Q: The target is a putative Crp/Fnr family transcriptional regulator from Filomicrobium, possibly a single domain of it: MYFDFDHMERLGARSHSFDAGEKIFLQNEHGNVLYVVRTGRVEVITFGKVLEKVGANGIVGEIAFVDGGPRSAAALASEKTDVMVLDKDAFSAIIREDPDFALHVMRVMAERLRRLNLVGHH

The starting nanobody, numbered sequentially like the target, is: QVQLVESGGGLVQSGDSLRLSCTASGRIDISYFMGWYRQAPGKRRELVADIFFDGRRFYADSVKGRFTISRDNTKDTVYLQMNSLKPEDTAVYYCNATDLVAGEEYWGKGTQVTVSS

Modelled complex:
């Protein structure tokens, strides 16, 4: 999946950087943004273990963003990581011009749901 | 509730060493990870070093090779050994502890480090 990050920024997405070792968000925090990784690596962590490592063009924080609930996992930068930060207004503007972005978020959620069902042996 | 108490700050000369300590009091879970942040006047608070729950250690680029983070789990204490100090290391240093299971974050009150040229 390819993203035009400059265009996202023009539509209201914000750039942000995390140093290696920085916390992006914690489990049970309230969150109203999602993150698209531009460069670097984010680890999604719950129950004290890494569930997933998310690189460039990956998405984190989508569940709480979509359902309005608390963060379901922690997200930590495992290297210097640059992200685009999308609030609801930016997300709405982006999907109005490119509906395929909404489908991409849904695919990410579906893949994560399938992975959790399969990883139950861990 | 966890409370964090920092110690070991002070005024030193460029090239000197300091060792900061942070002791957690109250109930502490083995899933905490702990770290050090610093904030210079007029600047944002920045991560200096931390130890992840799995033992991995991370350092800001500006301190790599000079600072070392370590942890003594039997005393609920984290240390920051700061060698070859420079004036740009002048800041208030804050201890942070994070419980990943509960999603709770705790901050100390900070300890001042001042490095004169």
């Amino acid at each position: 999946m390819y993203f035009d990050f400059d265009h996202m920024e023009r539509l209201g997405a914000r750039s942000h950087s995390f140093d290696a070792g920085e916390k992006i968000f914690l489990q049970n925090e309230h969150g109203n943004v999602l993150y698209v990784v531009r460069t670097g690596r984010v680890e999604v962590i719950t129950f004290g273990k890494v569930l997933e490592k998310v690189g460039a063009n990956g998405i984190v924080g989508e569940i709480a963003f979509v359902d309005g609930g608390p963060r379901s996992a922690a997200a930590l930068a495992s290297e210097k990581t640059d992200v685009m930060v999308l609030d609801k207004d930016a997300f709405s503007a982006i999907i109005r011009e490119d509906p395929d972005f909404a489908l991409h978020v849904m695919r990410v959620m579906a893949e994560r749901l399938r992975r959790l069902n399969l990883v139950g042996h861990h | 509730q966890v409370q964090l108490v920092e110690s070991g700050g002070g005024l030193v000369q460029s090239g000197d060493s300091l060792r900061l300590s942070c002791t957690a009091s109250g109930r502490i879970d083995i899933s905490y990870f702990m770290g050090w942040y610093r904030q210079a006047p007029g600047k944002r608070r920045e991560l200096v070093a931390d130890i992840f729950f799995d033992g991995r250690r991370f350092y800001a680029d500006s301190v790599k090779g000079r600072f070392t983070i370590s942890r003594d789990n039997t005393k609920d204490t984290v240390y920051l050994q700061m060698n070859s100090l420079k004036p740009e290391d002048t800041a208030v240093y804050y201890c942070n502890a994070t419980d990943l299971v509960a999603g709770e974050e705790y901050w100390g009150k900070g300890t001042q480090v001042t490095v004169s040229s």

A: All structures and binding effects here are model predictions, so experiments might show something different.

Q: If the binder carries D50F, F53L and L100V, does it lose its grip?

A: Yes, its predicted grip loosens sharply, leaving no reliable pose. Originally, CDR2's Asp50 rests against target Gly21 and Phe53 against target Ile45, Gly48 and Lys49, while CDR3's Leu100 only grazes the surface. No single mutation can be blamed.

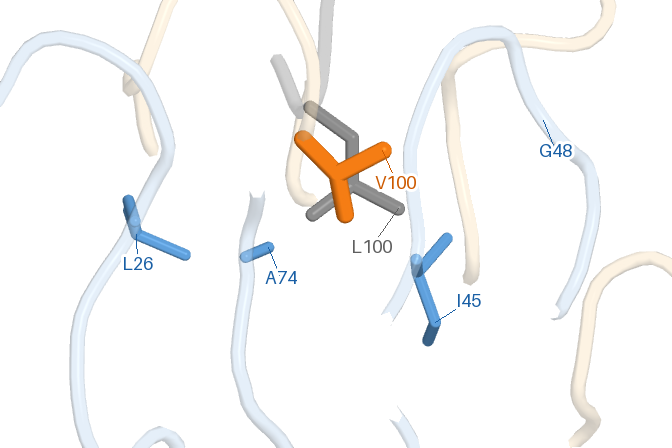
L100V near target Leu26, Ile45 and Ala74, with the old side chain gray, the new one orange and target residues blue. Here and below, any dashes link polar atoms that lie close in one sampled model; the description keeps to bonds found in a majority of the models.

Q: Can I order F33K, N96E and G103I without worrying about binding?

A: No, predicted binding drops steeply, with no dependable pose. CDR1's Phe33 normally lies against target Lys23, to which CDR3's Asn96 hydrogen-bonds. A lysine at 33 might repel that residue, though the other mutations could also matter.

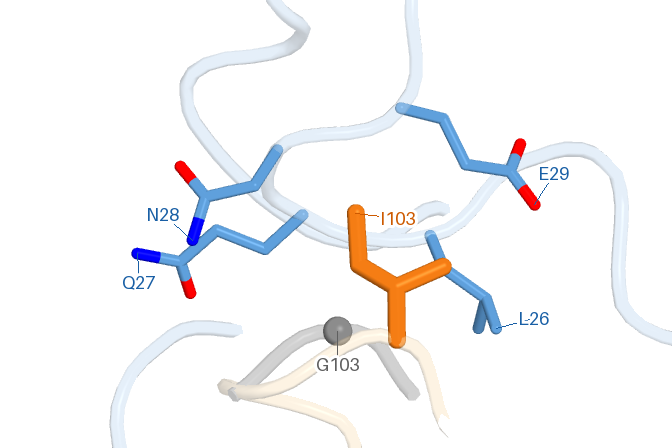
G103I near target Leu26, Gln27 and Asn28.

Q: Is the mutant with F53H, R56D and G103N an upgrade or a downgrade?

A: A large predicted downgrade, with no convincing placement. CDR2's Arg56 forms a salt bridge with target Glu43, so aspartate would swap attraction for repulsion. The binder also gives up Phe53's ring and Gly103's flexibility, leaving the cause uncertain.

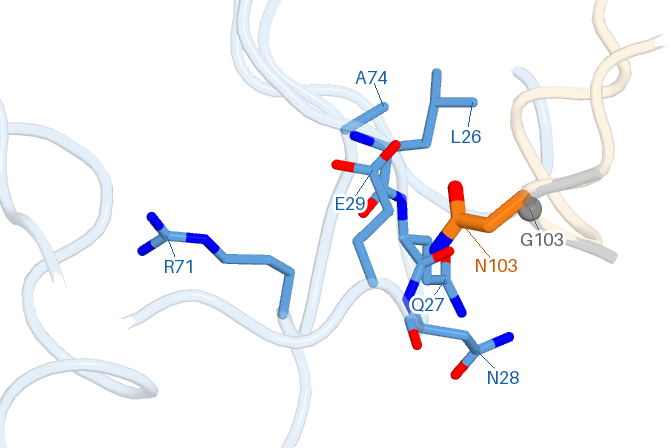
G103N, overlaid on the earlier pose, near target Leu26, Gln27 and Asn28.

Q: Do F33Y, F58E and N96D improve, impair or maintain binding?

A: They likely impair it severely, and no trustworthy pose emerges. CDR2's Phe58 covers target Ala20, Gly21 and Ser78, which offer glutamate no countercharge. The other two mutations alter partners of target Lys23 and may contribute.

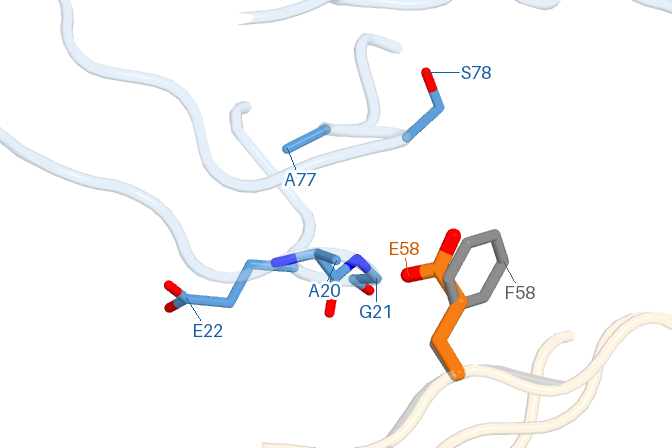
F58E, overlaid on the earlier pose, near target Ala20, Gly21 and Ser78.

Q: What do F58V, A102G and G103P do to the strength of the complex?

A: They weaken it greatly in the prediction, which finds no settled pose. Valine may be too short to replace the binder's Phe58. Glycine and proline could also reshape CDR3 where Ala102 makes a backbone hydrogen bond to target Asn28.

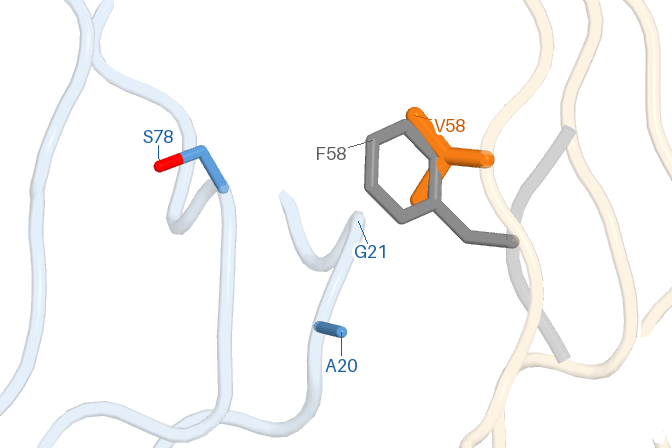
F58V near target Ala20, Gly21 and Ser78.

Q: Would the binder bind better or worse after F33D alone?

A: Much worse, by prediction, with no credible pose. Aspartate might seem a natural partner for target Lys23, but the result suggests that position 33 needs nonpolar contact with the lysine's carbon chain more than an opposite charge.

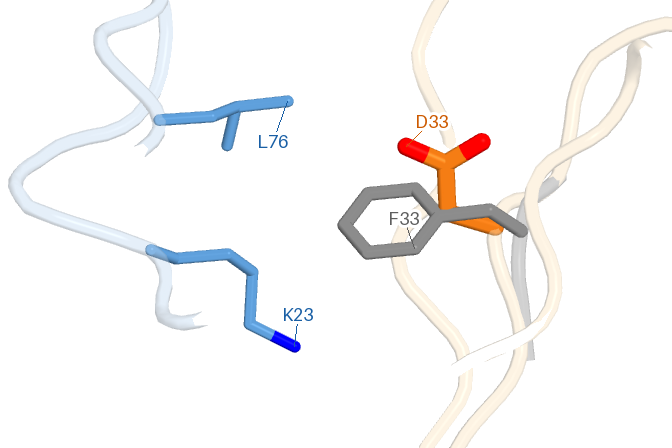
F33D, overlaid on the earlier pose, near target Lys23 and Leu76.

Q: Does the binder lose grip with F33L?

A: No, its predicted grip tightens, and this mutant becomes the current lead. Leucine keeps phenylalanine's contact with target Lys23 and adds one with target Leu76. A branched hydrophobic side chain apparently fits between them better than a flat ring.

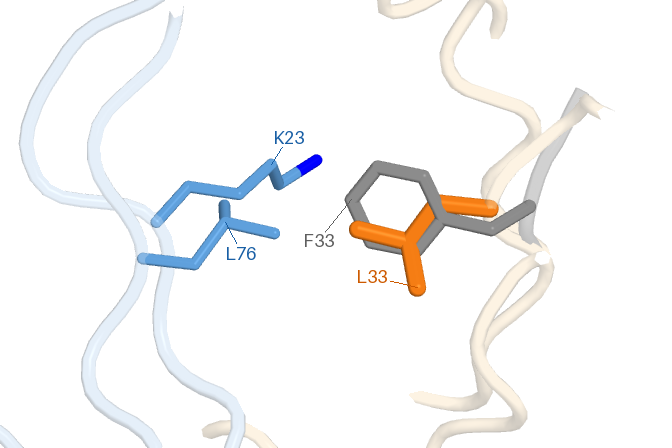
F33L near target Lys23 and Leu76.

Q: Can I add F52L, F53Y and V101T without losing binding?

A: Yes, predicted binding improves, and all three carry forward. In CDR3, Thr101 retains valine's contact with target Phe47 and adds hydrogen bonds to that residue's backbone and to target Asn28. The binder's Leu100 gains a backbone bond with target Gln27.

Meanwhile, Leu52 in CDR2 keeps target Leu76 but leaves Gly21, and Tyr53 loses phenylalanine's steady contacts. The new hydrogen bonds may outweigh those losses, though no mutation is isolated.

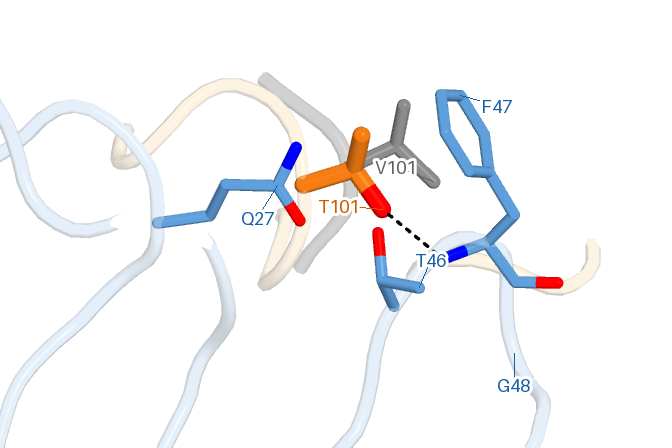
V101T near target Gln27, Phe47 and Gly48.

Q: Are F58M, L100I and G103K an upgrade or a downgrade?

A: A large predicted downgrade from the current lead, and the pose shifts. Phe58 touches target Ala20, Gly21, Leu76 and Ser78, whereas methionine keeps only Ser78. Ile100 trades target Ala74 for Leu26, and Lys103 reaches target Glu29 but loses glycine's backbone bond with Gln27. Any of these losses could matter.

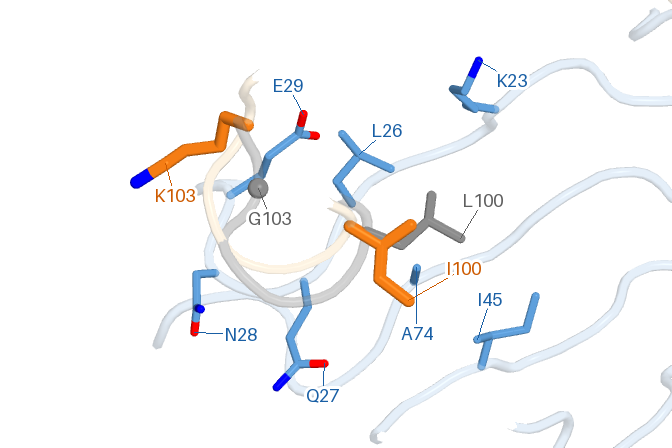
L100I and G103K near target Leu26, Gln27, Glu29 and Ile45.

Q: Do R57A, T98A and E104P improve, impair or maintain binding?

A: They likely improve it, and all three join the current lead. CDR3's Ala98 still touches target Lys23 but loses threonine's hydrogen bond to it and contact with target Leu26. Neither Ala57 nor Pro104 holds a steady contact.

The binder's Leu33 regains target Leu76, while Leu52 moves from that residue to target Ile45 and Gly48. This repacking may help, but the contacts do not clearly explain the gain.

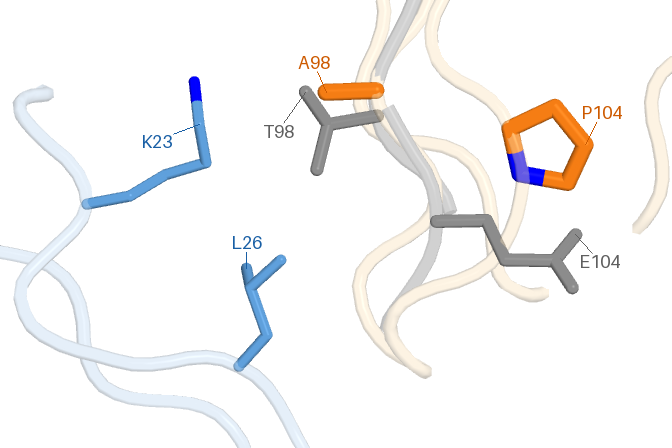
T98A and E104P near target Lys23 and Leu26.

Q: What do D54E, R56L and Y59K do to the complex?

A: They weaken it greatly in the model. Leu56 cannot make arginine's salt bridge with target Glu43, a plausible cost despite removing a positive charge near target Lys53. Glu54 exchanges aspartate's backbone bond with target Gly48 for a hydrogen bond to Val50's backbone. Position 59 has little contact either way.

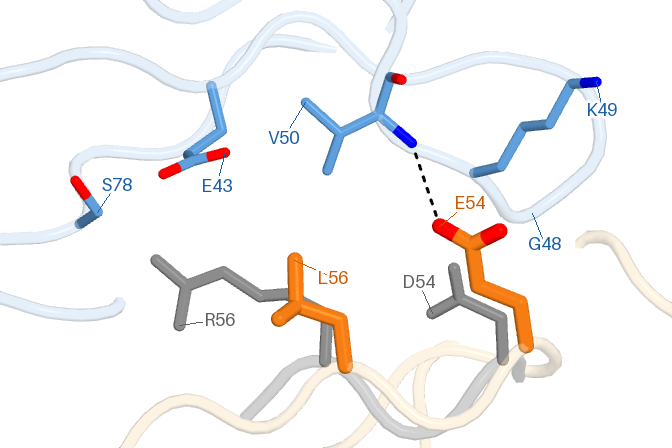
D54E and R56L near target Glu43, Gly48, Lys49 and Val50.

Q: Would the binder bind better or worse after P104K?

A: Neither, as predicted binding is similar, so the current lead stays. Proline has no steady target contact and lysine only brushes target Leu26, which suggests a tolerant position at the edge of the interface.

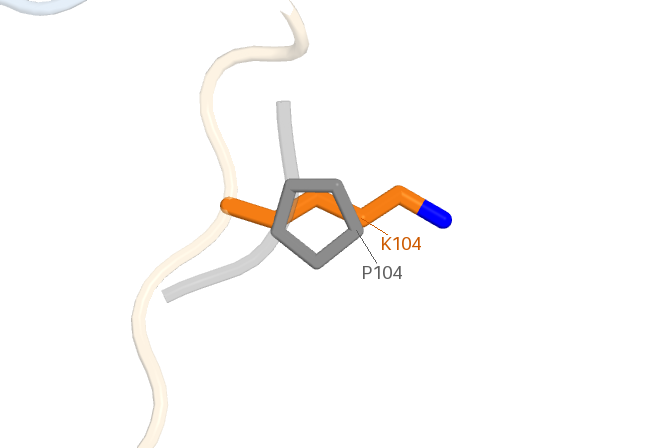
P104K, with the old binder overlaid on the new pose and no target residue close enough to draw.

Q: Does the binder lose grip with I30V, L52N and D99Y?

A: Yes, its predicted grip loosens drastically, with no reliable placement. CDR1's Ile30 leans on target Phe47, and Leu52 covers target Ile45, Gly48 and Lys49. Shortening one and making the other polar could erode that packing, though the bulkier Tyr99 may also interfere.

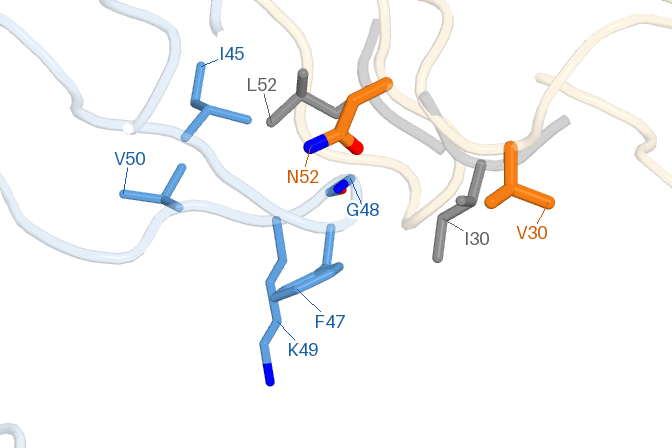
L52N and I30V, overlaid on the earlier pose, near target Ile45, Phe47, Gly48 and Lys49.

Q: Can I order L33R without worrying about binding?

A: No, predicted binding falls sharply. Arginine keeps target Leu76 and hydrogen-bonds to the backbone of target Gly21, but loses leucine's contact with target Lys23. The binder's Tyr37 also loses its bond to that lysine, although Glu105 gains a salt bridge there. A long, positive side chain seems to disrupt this patch.

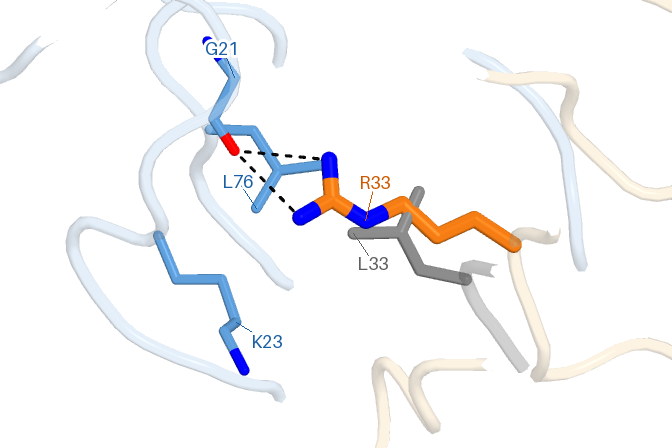
L33R near target Gly21, Lys23 and Leu76.

Q: Are L33I, D50E and Y59W an upgrade or a downgrade?

A: Neither, a predicted sideways move that leaves the current lead unchanged. Glu50 keeps target Gly21 and adds a salt bridge to Lys23, but Ile33 only skims target Lys23 and Leu76. These effects may cancel. Trp59, like tyrosine, merely grazes target Ala20.

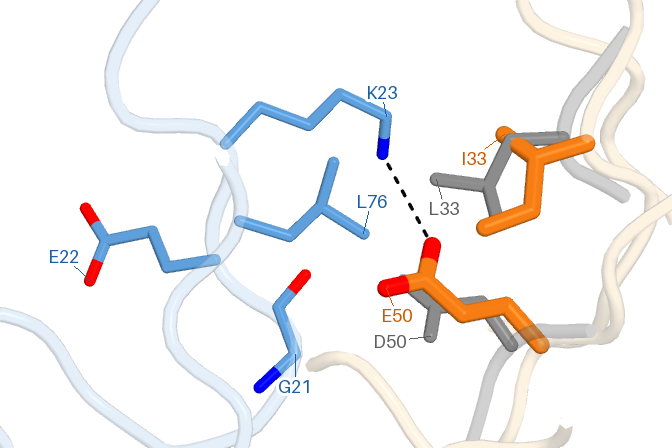
D50E and L33I near target Gly21, Lys23 and Leu76.

Q: Do I30D, Y59N and L100Y improve, impair or maintain binding?

A: They likely impair it badly, leaving no dependable pose. Asp30 would put a charge against target Phe47, and tyrosine may be too bulky where Leu100 nestles against target Lys23 and Ala74. The mutations' effects cannot be separated.

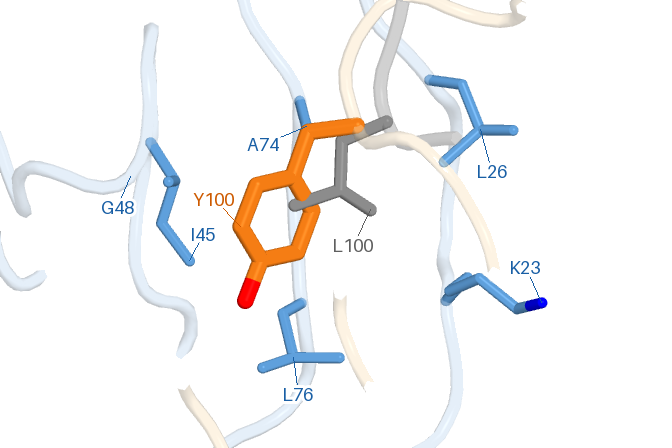
L100Y near target Lys23, Leu26, Ile45 and Ala74.

Q: What do L52S, D54L and R56T do to the complex?

A: They weaken it severely in the prediction, and no convincing pose remains. Together they remove Leu52's hydrophobic bulk, Asp54's negative charge beside target Lys49, and Arg56's salt bridge to target Glu43. Any of these CDR2 changes could contribute.

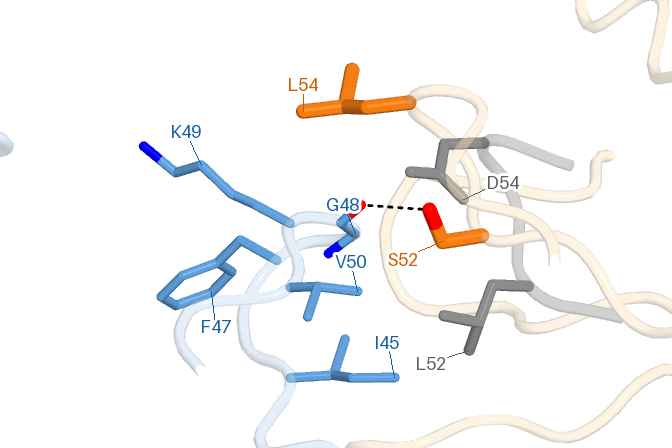
L52S and D54L, overlaid on the earlier pose, near target Ile45, Gly48 and Lys49.

Q: Would the binder bind better or worse after L33T?

A: Worse in the model, though less drastically than with arginine. Threonine hardly reaches target Lys23 and loses Leu76, probably because it is shorter and more polar than leucine. A new salt bridge from the binder's Asp50 to target Lys23 does not appear to compensate.

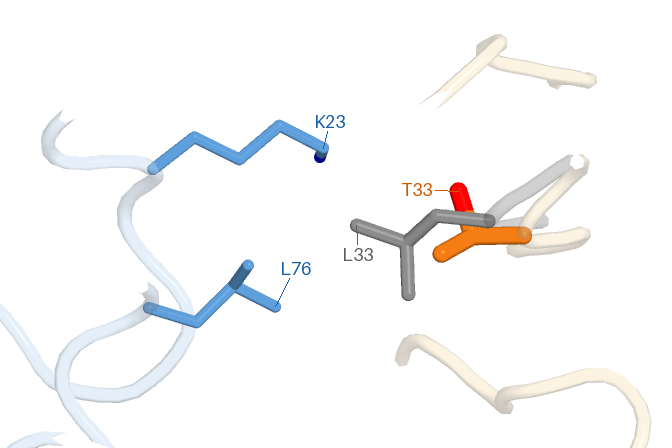
L33T near target Lys23 and Leu76.

Q: Which design is best overall?

A: The one carrying F33L, F52L, F53Y, R57A, T98A, V101T and E104P, predicted to bind far better than the start, with a confidently modelled interface: QVQLVESGGGLVQSGDSLRLSCTASGRIDISYLMGWYRQAPGKRRELVADILYDGRAFYADSVKGRFTISRDNTKDTVYLQMNSLKPEDTAVYYCNAADLTAGPEYWGKGTQVTVSS

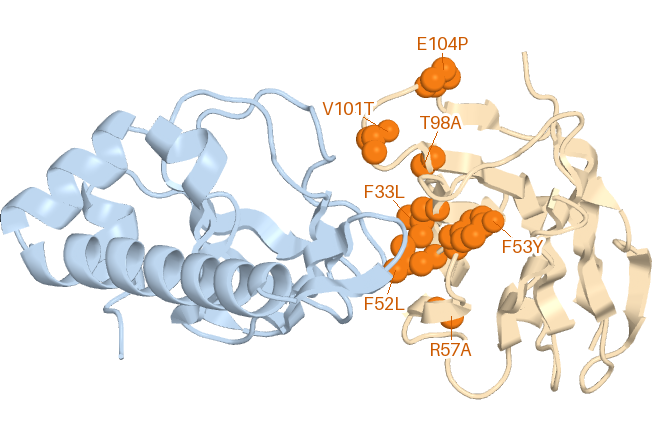
The final complex, with the target pale blue, the binder pale orange and side chains that differ from the start as orange spheres.

Q: What does this target want from a binder?

A: The predictions most clearly favor leucine at binder position 33, against target Lys23 and Leu76. Aspartate, arginine and threonine each do poorly there as single mutations. The binder's Tyr37, Ala98 and Leu100 also surround that lysine.

The remaining preferences are inferred from combined mutations. They favor hydrophobic Ile30 on target Phe47, Leu52 against target Ile45, Gly48 and Lys49, and aromatic Phe58 across target Gly21, Glu43, Leu76 and Ser78. Positive Arg56 pairs with target Glu43, while binder Asp54, Leu100 and Thr101 make backbone hydrogen bonds with target Gly48, Gln27 and Asn28, respectively.

Position 104 appears tolerant. The predictions argue against putting polar or charged side chains at the hydrophobic positions, replacing Phe58's ring or giving up Arg56's charge.